User: A phenylalanine sits on a helix near the N-terminus of my target, the gas vesicle accessory protein GvpU from an unclassified Pseudomonas, possibly just one domain of it.

Target: MKDPFLATLVKTVHDHSLSFGITLITQGGVISGHLISTKEYFEDFSNSIANAWPGGPSEDVRSGFAAWSEFRKADDAGHDEFIHLKNARYVYGNQLVPNGKIGILWRGKLSEVTGFSLGACEVS

Starting 64-residue minibinder: GRIRIPPDFEEMLESLRDLLERYARAIRQAPGSPDARELAREYRELLELYRRVRAEEREAERAQ

Computed backbone of the complex, before any changes:
């Protein structure tokens, strides 16, 4: 069972490559970040792996990550099952985890979200 | 420090407004065509979402 308003936001982000801040209440905790498309998630994931490759990515490594991009096309039908965030952080009391400059990529089931608020958490 | 969750309606509303403007421009360039009819249908769906988010923004402002 999923929130139809949240599902509409996710679909709109998917269809038009939008992004905006959001905070999700899930069974695993409160996660805050920027809602992104499935395509952007796997692009960022693939790039993070390629950029961490010692000596930079070779042609064979780049070709392997291009195959990961094909998963994006095959996973387009999953936009109504999953929600993806970038620069995401877990909220524990008055702390964000991670608390550095860079958050994490995050993927979860839309049906596991029990509530949400527009806007990403910040430390004042 | 303290954690705050500021409303982020402005970022979403601006994105939707930009998208609506691109649709309106495309429709004007080929009015009456089958392509323009499809774009007009999508435009209406996006406009309904924009209005819904605007309503959520106004409700959030009244609650403060």
């Amino acid at each position: 069972m999923k929130d139809p308003f949240l599902a509409t936001l996710v679909k709109t982000v998917h269809d038009h490559s939008l992004s905006f801040g959001i905070t999700l209440i899930t069974q695993g905790g409160v996660i805050s970040g920027h809602l992104i498309s499935t395509k952007e998630y796997f692009e960022d994931f693939s790039n993070s792996i390629a950029n961490a490759w010692p000596g930079g990515p070779s042609e064979d490594v780049r070709s392997g990550f291009a195959a990961w991009s094909e998963f994006r096309k095959a996973d387009d039908a999953g936009h109504d099952e999953f929600i993806h965030l970038k620069n995401a952080r877990y909220v524990y009391g008055n702390q964000l985890v991670p608390n550095g400059k860079i958050g994490i990529l995050w993927r979860g089931k839309l049906s596991e979200v029990t509530g949400f608020s527009l806007g990403a958490c910040e430390v004042s | 420090g303290r954690i705050r969750i500021p409303p982020d309606f402005e970022e979403m509303l601006e994105s939707l407004r930009d998208l609506l403007e691109r649709y309106a421009r495309a429709i004007r360039q080929a009015p009456g065509s089958p392509d323009a009819r499809e774009l007009a249908r999508e435009y209406r769906e996006l406009l309904e979402l924009y209005r819904r988010v605007r309503a959520e923004e106004r409700e959030a402002e009244r609650a403060q």

How does the first step, tyrosine in place of the binder's loop residue Asp8, fare?

Model: All structures and binding effects here are computed predictions, not laboratory measurements. The starting design has no reliable placement on the target, so Asp8 has no known partners. Predicted binding is weaker with tyrosine, and the binder remains unplaced.

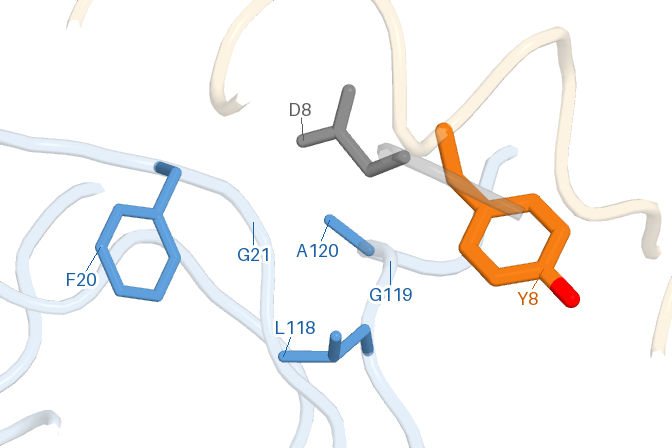
Tyrosine in place of Asp8, with the old side chain gray, the new one orange, and target residues including Phe20 and Leu118 blue. The close-ups each come from a single predicted structure, whose polar contacts are dashed; the text goes by what most predictions agree on, which may be fewer bonds.

User: What about tyrosine in place of Ile5, methionine in place of Pro7 and serine in place of Leu49?

Model: These strand, loop and second-helix positions have no established contacts. The variant is inferior by the score, with no dependable complex to explain why.

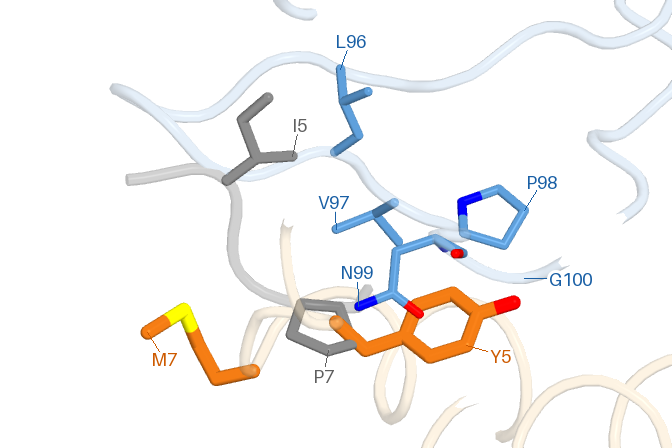
Tyrosine and methionine in place of Ile5 and Pro7 near target Leu96 to Gly100, with the old binder superimposed.

User: Aspartate in place of Glu11, proline in place of Met12 and asparagine in place of Arg52?

Model: All are helical, with partners unknown. The modelled interaction gets weaker and stays undefined. Proline may disrupt the first helix, though its effect is not isolated.

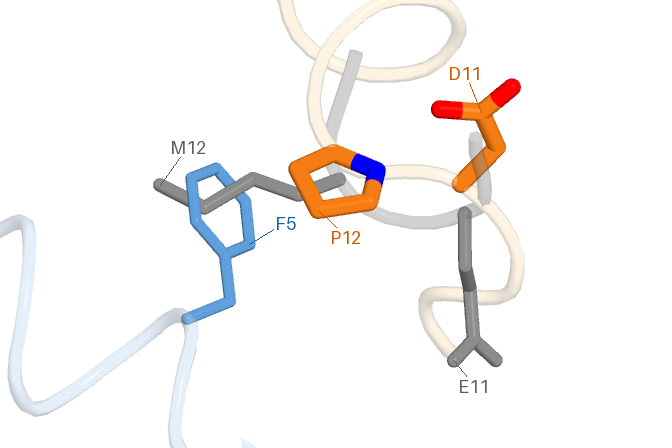
Aspartate and proline in place of Glu11 and Met12 near target Phe5, with the old binder superimposed.

User: Histidine in place of Ile3, with tryptophan in place of Pro7?

Model: Neither original has a trustworthy contact. This variant is predicted to bind more weakly, again without a settled position.

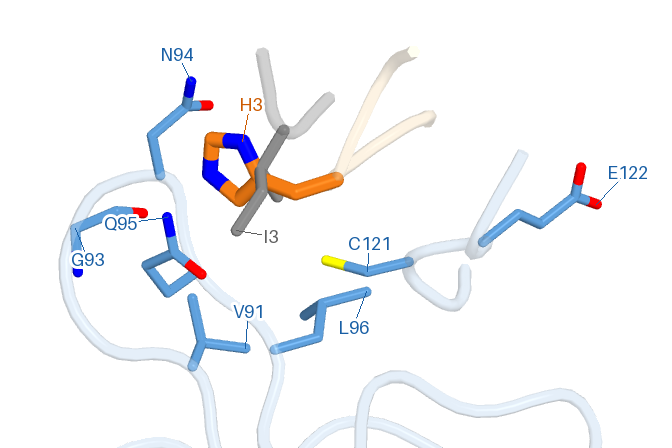
Histidine in place of Ile3, beside target Val91, Leu96 and Cys121.

User: Phenylalanine in place of Leu19?

Model: This first-helix leucine has no assigned partner. Predicted binding is weaker, and no clear interface emerges.

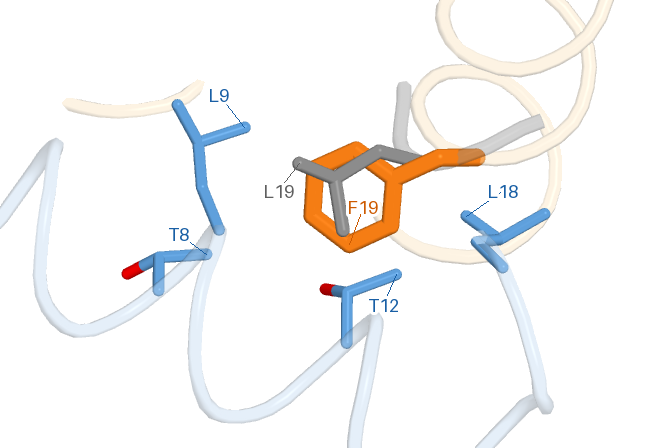
Phenylalanine in place of Leu19 near target Thr8, Leu9, Thr12 and Leu18, with the old binder superimposed.

User: Serine in place of Asp8, leucine in place of Glu11 and methionine in place of Arg52?

Model: None of these charged residues has a known contact. Neutralizing them together is inferior by the score and leaves the docking uncertain.

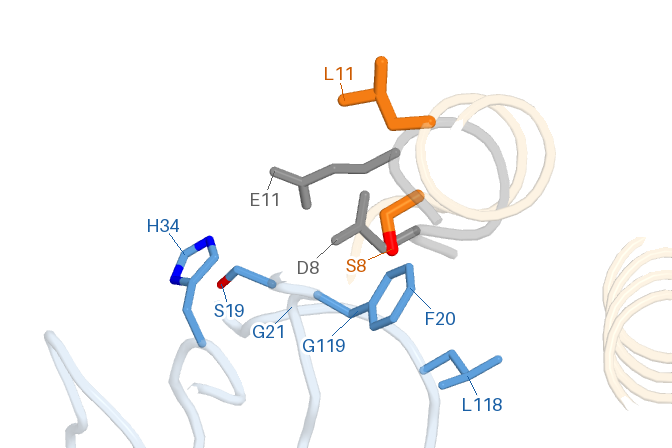
Serine and leucine in place of Asp8 and Glu11, near target Phe20, His34 and Leu118.

User: Threonine in place of Ile3 and asparagine in place of Asp8?

Model: Their partners are likewise undefined. The modelled interaction gets weaker, for no visible reason. The starting design remains the parent sequence, the best so far.

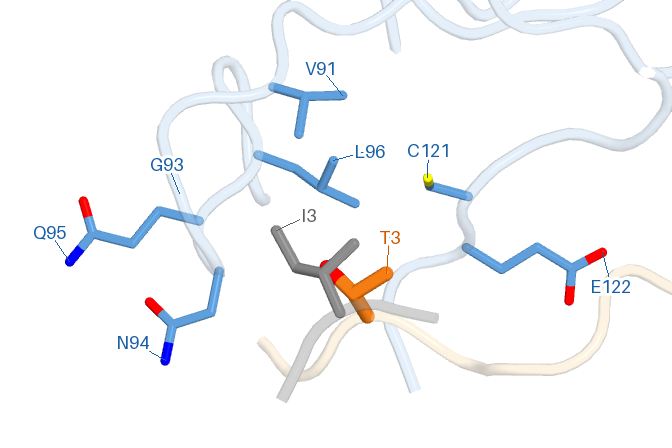
Threonine in place of Ile3, beside target Val91, Leu96 and Cys121.

User: Valine in place of Arg2 and asparagine in place of Arg52?

Model: The arginines, in the strand and second helix, have no established contacts. Predicted binding is far stronger, and this becomes the parent sequence. The binder now has a defined position: Val2 hydrogen-bonds through its backbone to target Ser124, and Asn52 rests against target Phe5. Valine favors strands and may help the binder pair with the target's terminal strand, but neither replacement is tested alone.

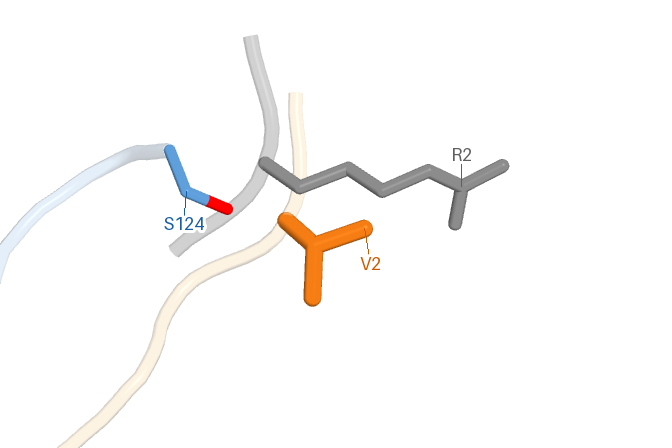
Valine in place of Arg2, beside target Ser124.

User: Lysine in place of Pro6?

Model: This loop proline lies against target Glu122. The variant is predicted to bind far more tightly and is carried forward. Lys6 keeps that contact and adds a backbone hydrogen bond with target Ala120, although binder Ile5 loses target Cys121. Proline lacks an amide hydrogen, so restoring one probably extends the strand pairing. A positive charge near the glutamate may also help.

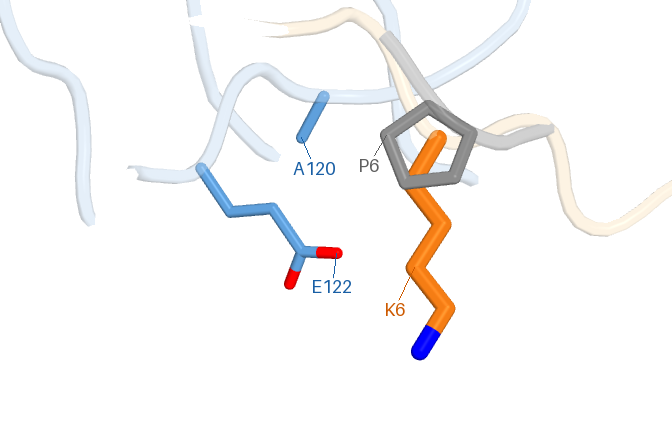
Lysine in place of Pro6, with target Ala120 and Glu122.

User: Isoleucine in place of Arg4, isoleucine in place of Leu49 and tyrosine in place of Asn52?

Model: Arg4 pairs its backbone with target Glu122, Leu49 covers target Phe5, Thr8, Leu9 and Thr12, and Asn52 meets target Phe5. The combination is inferior by the score and is dropped.

Those contacts survive. Ile4 adds packing against target Glu122 and Ser124, Tyr52 reaches target Phe116 and Leu118, and binder Pro7 and Leu16 gain target Leu118 and Phe20, respectively. However, binder Val2 loses a hydrogen bond to target Ser124, Ile5 leaves target Ser117, and Ser15 leaves target Phe20. The added packing may come at the expense of the strand's fit.

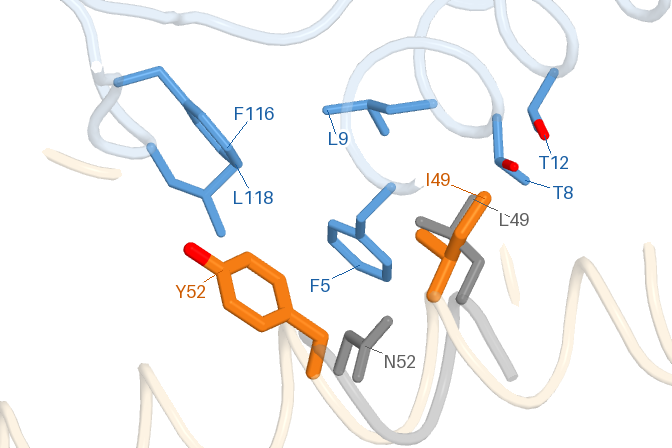
Isoleucine and tyrosine in place of Leu49 and Asn52, near target Phe5, Thr12, Phe116 and Leu118.

User: Leucine in place of Val2, methionine in place of Ile5 and histidine in place of Leu19?

Model: On the target, Val2 bonds to Ser124, Ile5 touches Thr23, Ser117 and Gly119, and Leu19 leans on His16. Predicted binding is far weaker, and the binder no longer docks reliably. Both the strand and the first helix change, so the cause cannot be singled out.

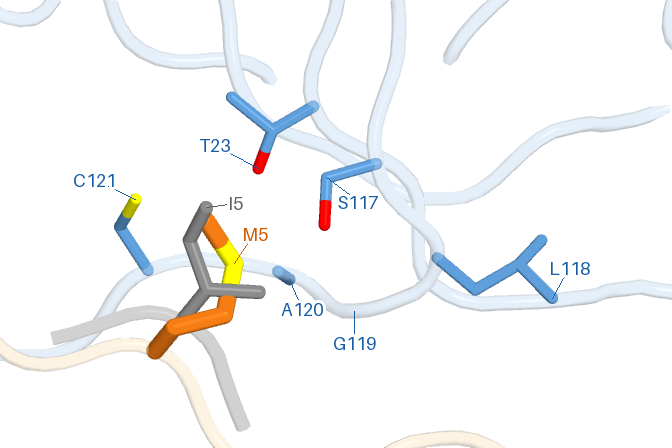
Methionine in place of Ile5, near target Thr23 and Ser117 to Cys121.

User: Phenylalanine in place of Leu49, by itself?

Model: Leu49 nestles among target Phe5, Thr8, Leu9 and Thr12. The modelled interaction gets far weaker, and the defined interface disappears. A rigid ring is probably too bulky for this spot between helices.

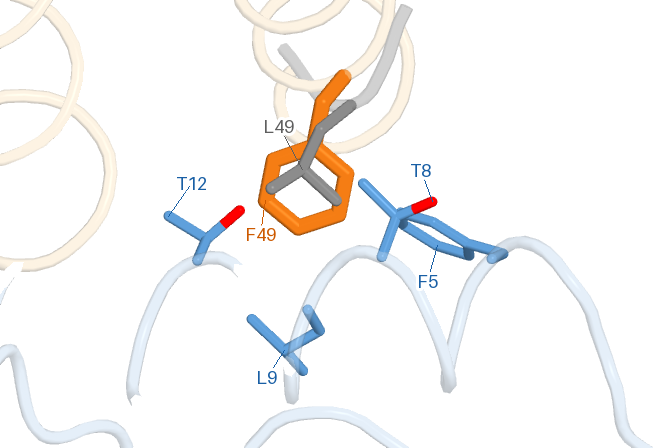
Phenylalanine in place of Leu49, with target Phe5, Thr8, Leu9 and Thr12.

User: Asparagine in place of Asp8 and phenylalanine in place of Leu19?

Model: Asp8 grazes target Gly21, and Leu19 contacts target His16. The pair is predicted to bind far more weakly, so the parent sequence stands. Asn8 has no lasting partner, while Phe19 touches target His16 and Leu18. Binder Ile5 loses target Ser117, and Ser15 loses target Phe20. The ring may nudge the helix aside, but losing the aspartate could also matter.

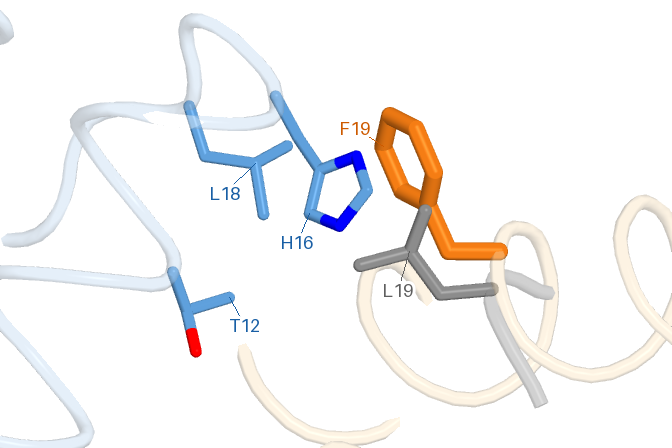
Phenylalanine in place of Leu19, near target Thr12, His16 and Leu18.

User: Proline in place of Ile5?

Model: Ile5 sits against target Thr23, Ser117 and Gly119. Predicted binding is essentially unchanged, and the replacement is not adopted. Pro5 trades target Thr23 for Cys121. Binder Ile3 gains target Val123 and Pro7 gains target Leu118 and Gly119, while binder Phe9 loses target Leu118. These shifts seem to cancel.

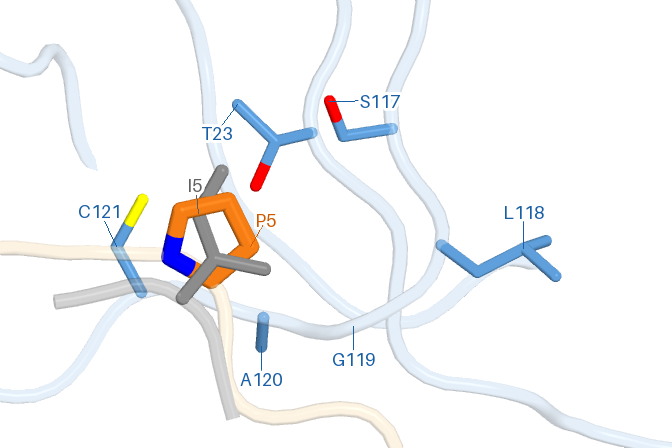
Proline in place of Ile5, near target Thr23 and Ser117 to Cys121.

User: Valine in place of Ala40?

Model: This second-helix alanine makes no persistent target contact. The variant is about level by the score and is not kept. Valine makes none either, which likely explains the indifference.

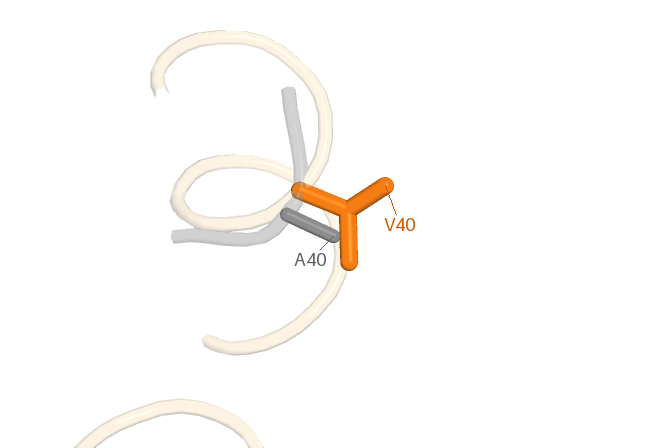
Valine in place of Ala40, with no target residue close enough to draw.

User: Serine in place of Gly1, proline in place of Ile5 and tyrosine in place of Glu11?

Model: Gly1 brushes target Asn94, Val123 and Ser124, Ile5 meets target Thr23, Ser117 and Gly119, and Glu11 has no regular partner. The variant is superior by the score and becomes the parent sequence. Ser1 keeps the same light contacts, the shifts seen with Pro5 recur, and Tyr11 lies against target Phe20. Since proline alone is neutral, this aromatic contact is a plausible contributor, though tyrosine is not isolated.

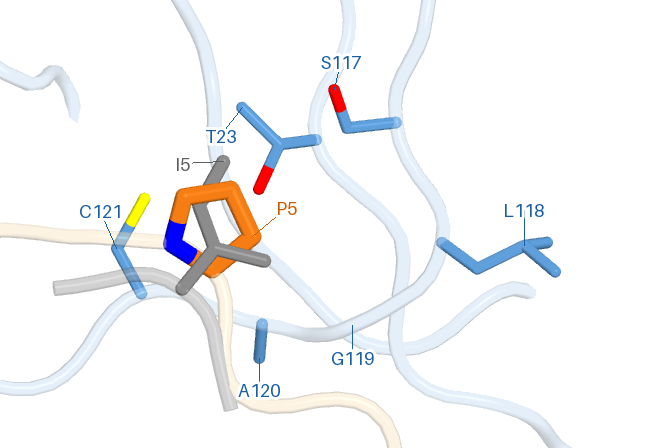
Proline in place of Ile5, shown with target Thr23 and Ser117 to Cys121.

User: Which design is best overall?

Model: That one, which carries Ser1, Val2, Pro5, Lys6, Tyr11 and Asn52. It has a confidently modelled interface and is predicted to bind far more tightly than the start.

Its sequence: SVIRPKPDFEYMLESLRDLLERYARAIRQAPGSPDARELAREYRELLELYRNVRAEEREAERAQ

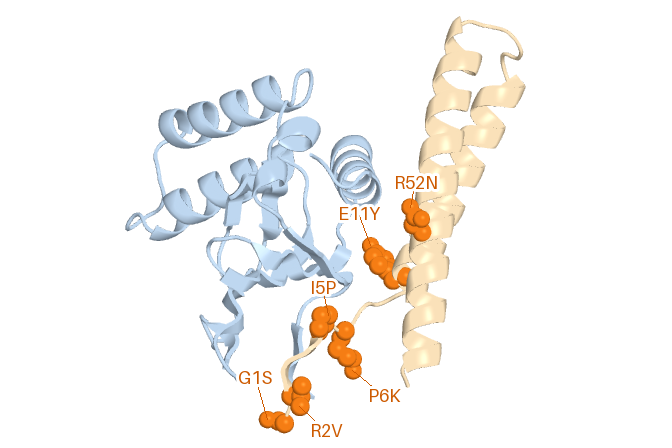
The final complex, with the target pale blue, the binder pale orange and the side chains that differ from the start as orange spheres.

User: What does this target want from a binder?

Model: The predictions favor backbone pairing along the target's terminal strand, with binder Val2, Arg4 and Lys6 bonding to target Ser124, Glu122 and Ala120, respectively. Position 6 appears to need a free amide hydrogen, whereas position 5 accepts isoleucine or proline. Binder Ile3 supplies nonpolar packing against target Leu96, Cys121 and Val123.

On the first helix, the favored design sets Tyr11, Met12 and Ser15 against target Phe20, and Leu19 and Tyr23 against target His16, with Tyr23 forming a hydrogen bond. On the second, Leu46 meets target Thr12, while Leu49, Asn52, Val53 and Glu56 surround target Phe5.

The predictions favor a leucine-sized side chain at binder position 49, and argue against phenylalanine there and proline at position 6. Less certainly, they discourage rings at position 19 and added packing that disturbs the strand's hydrogen bonds.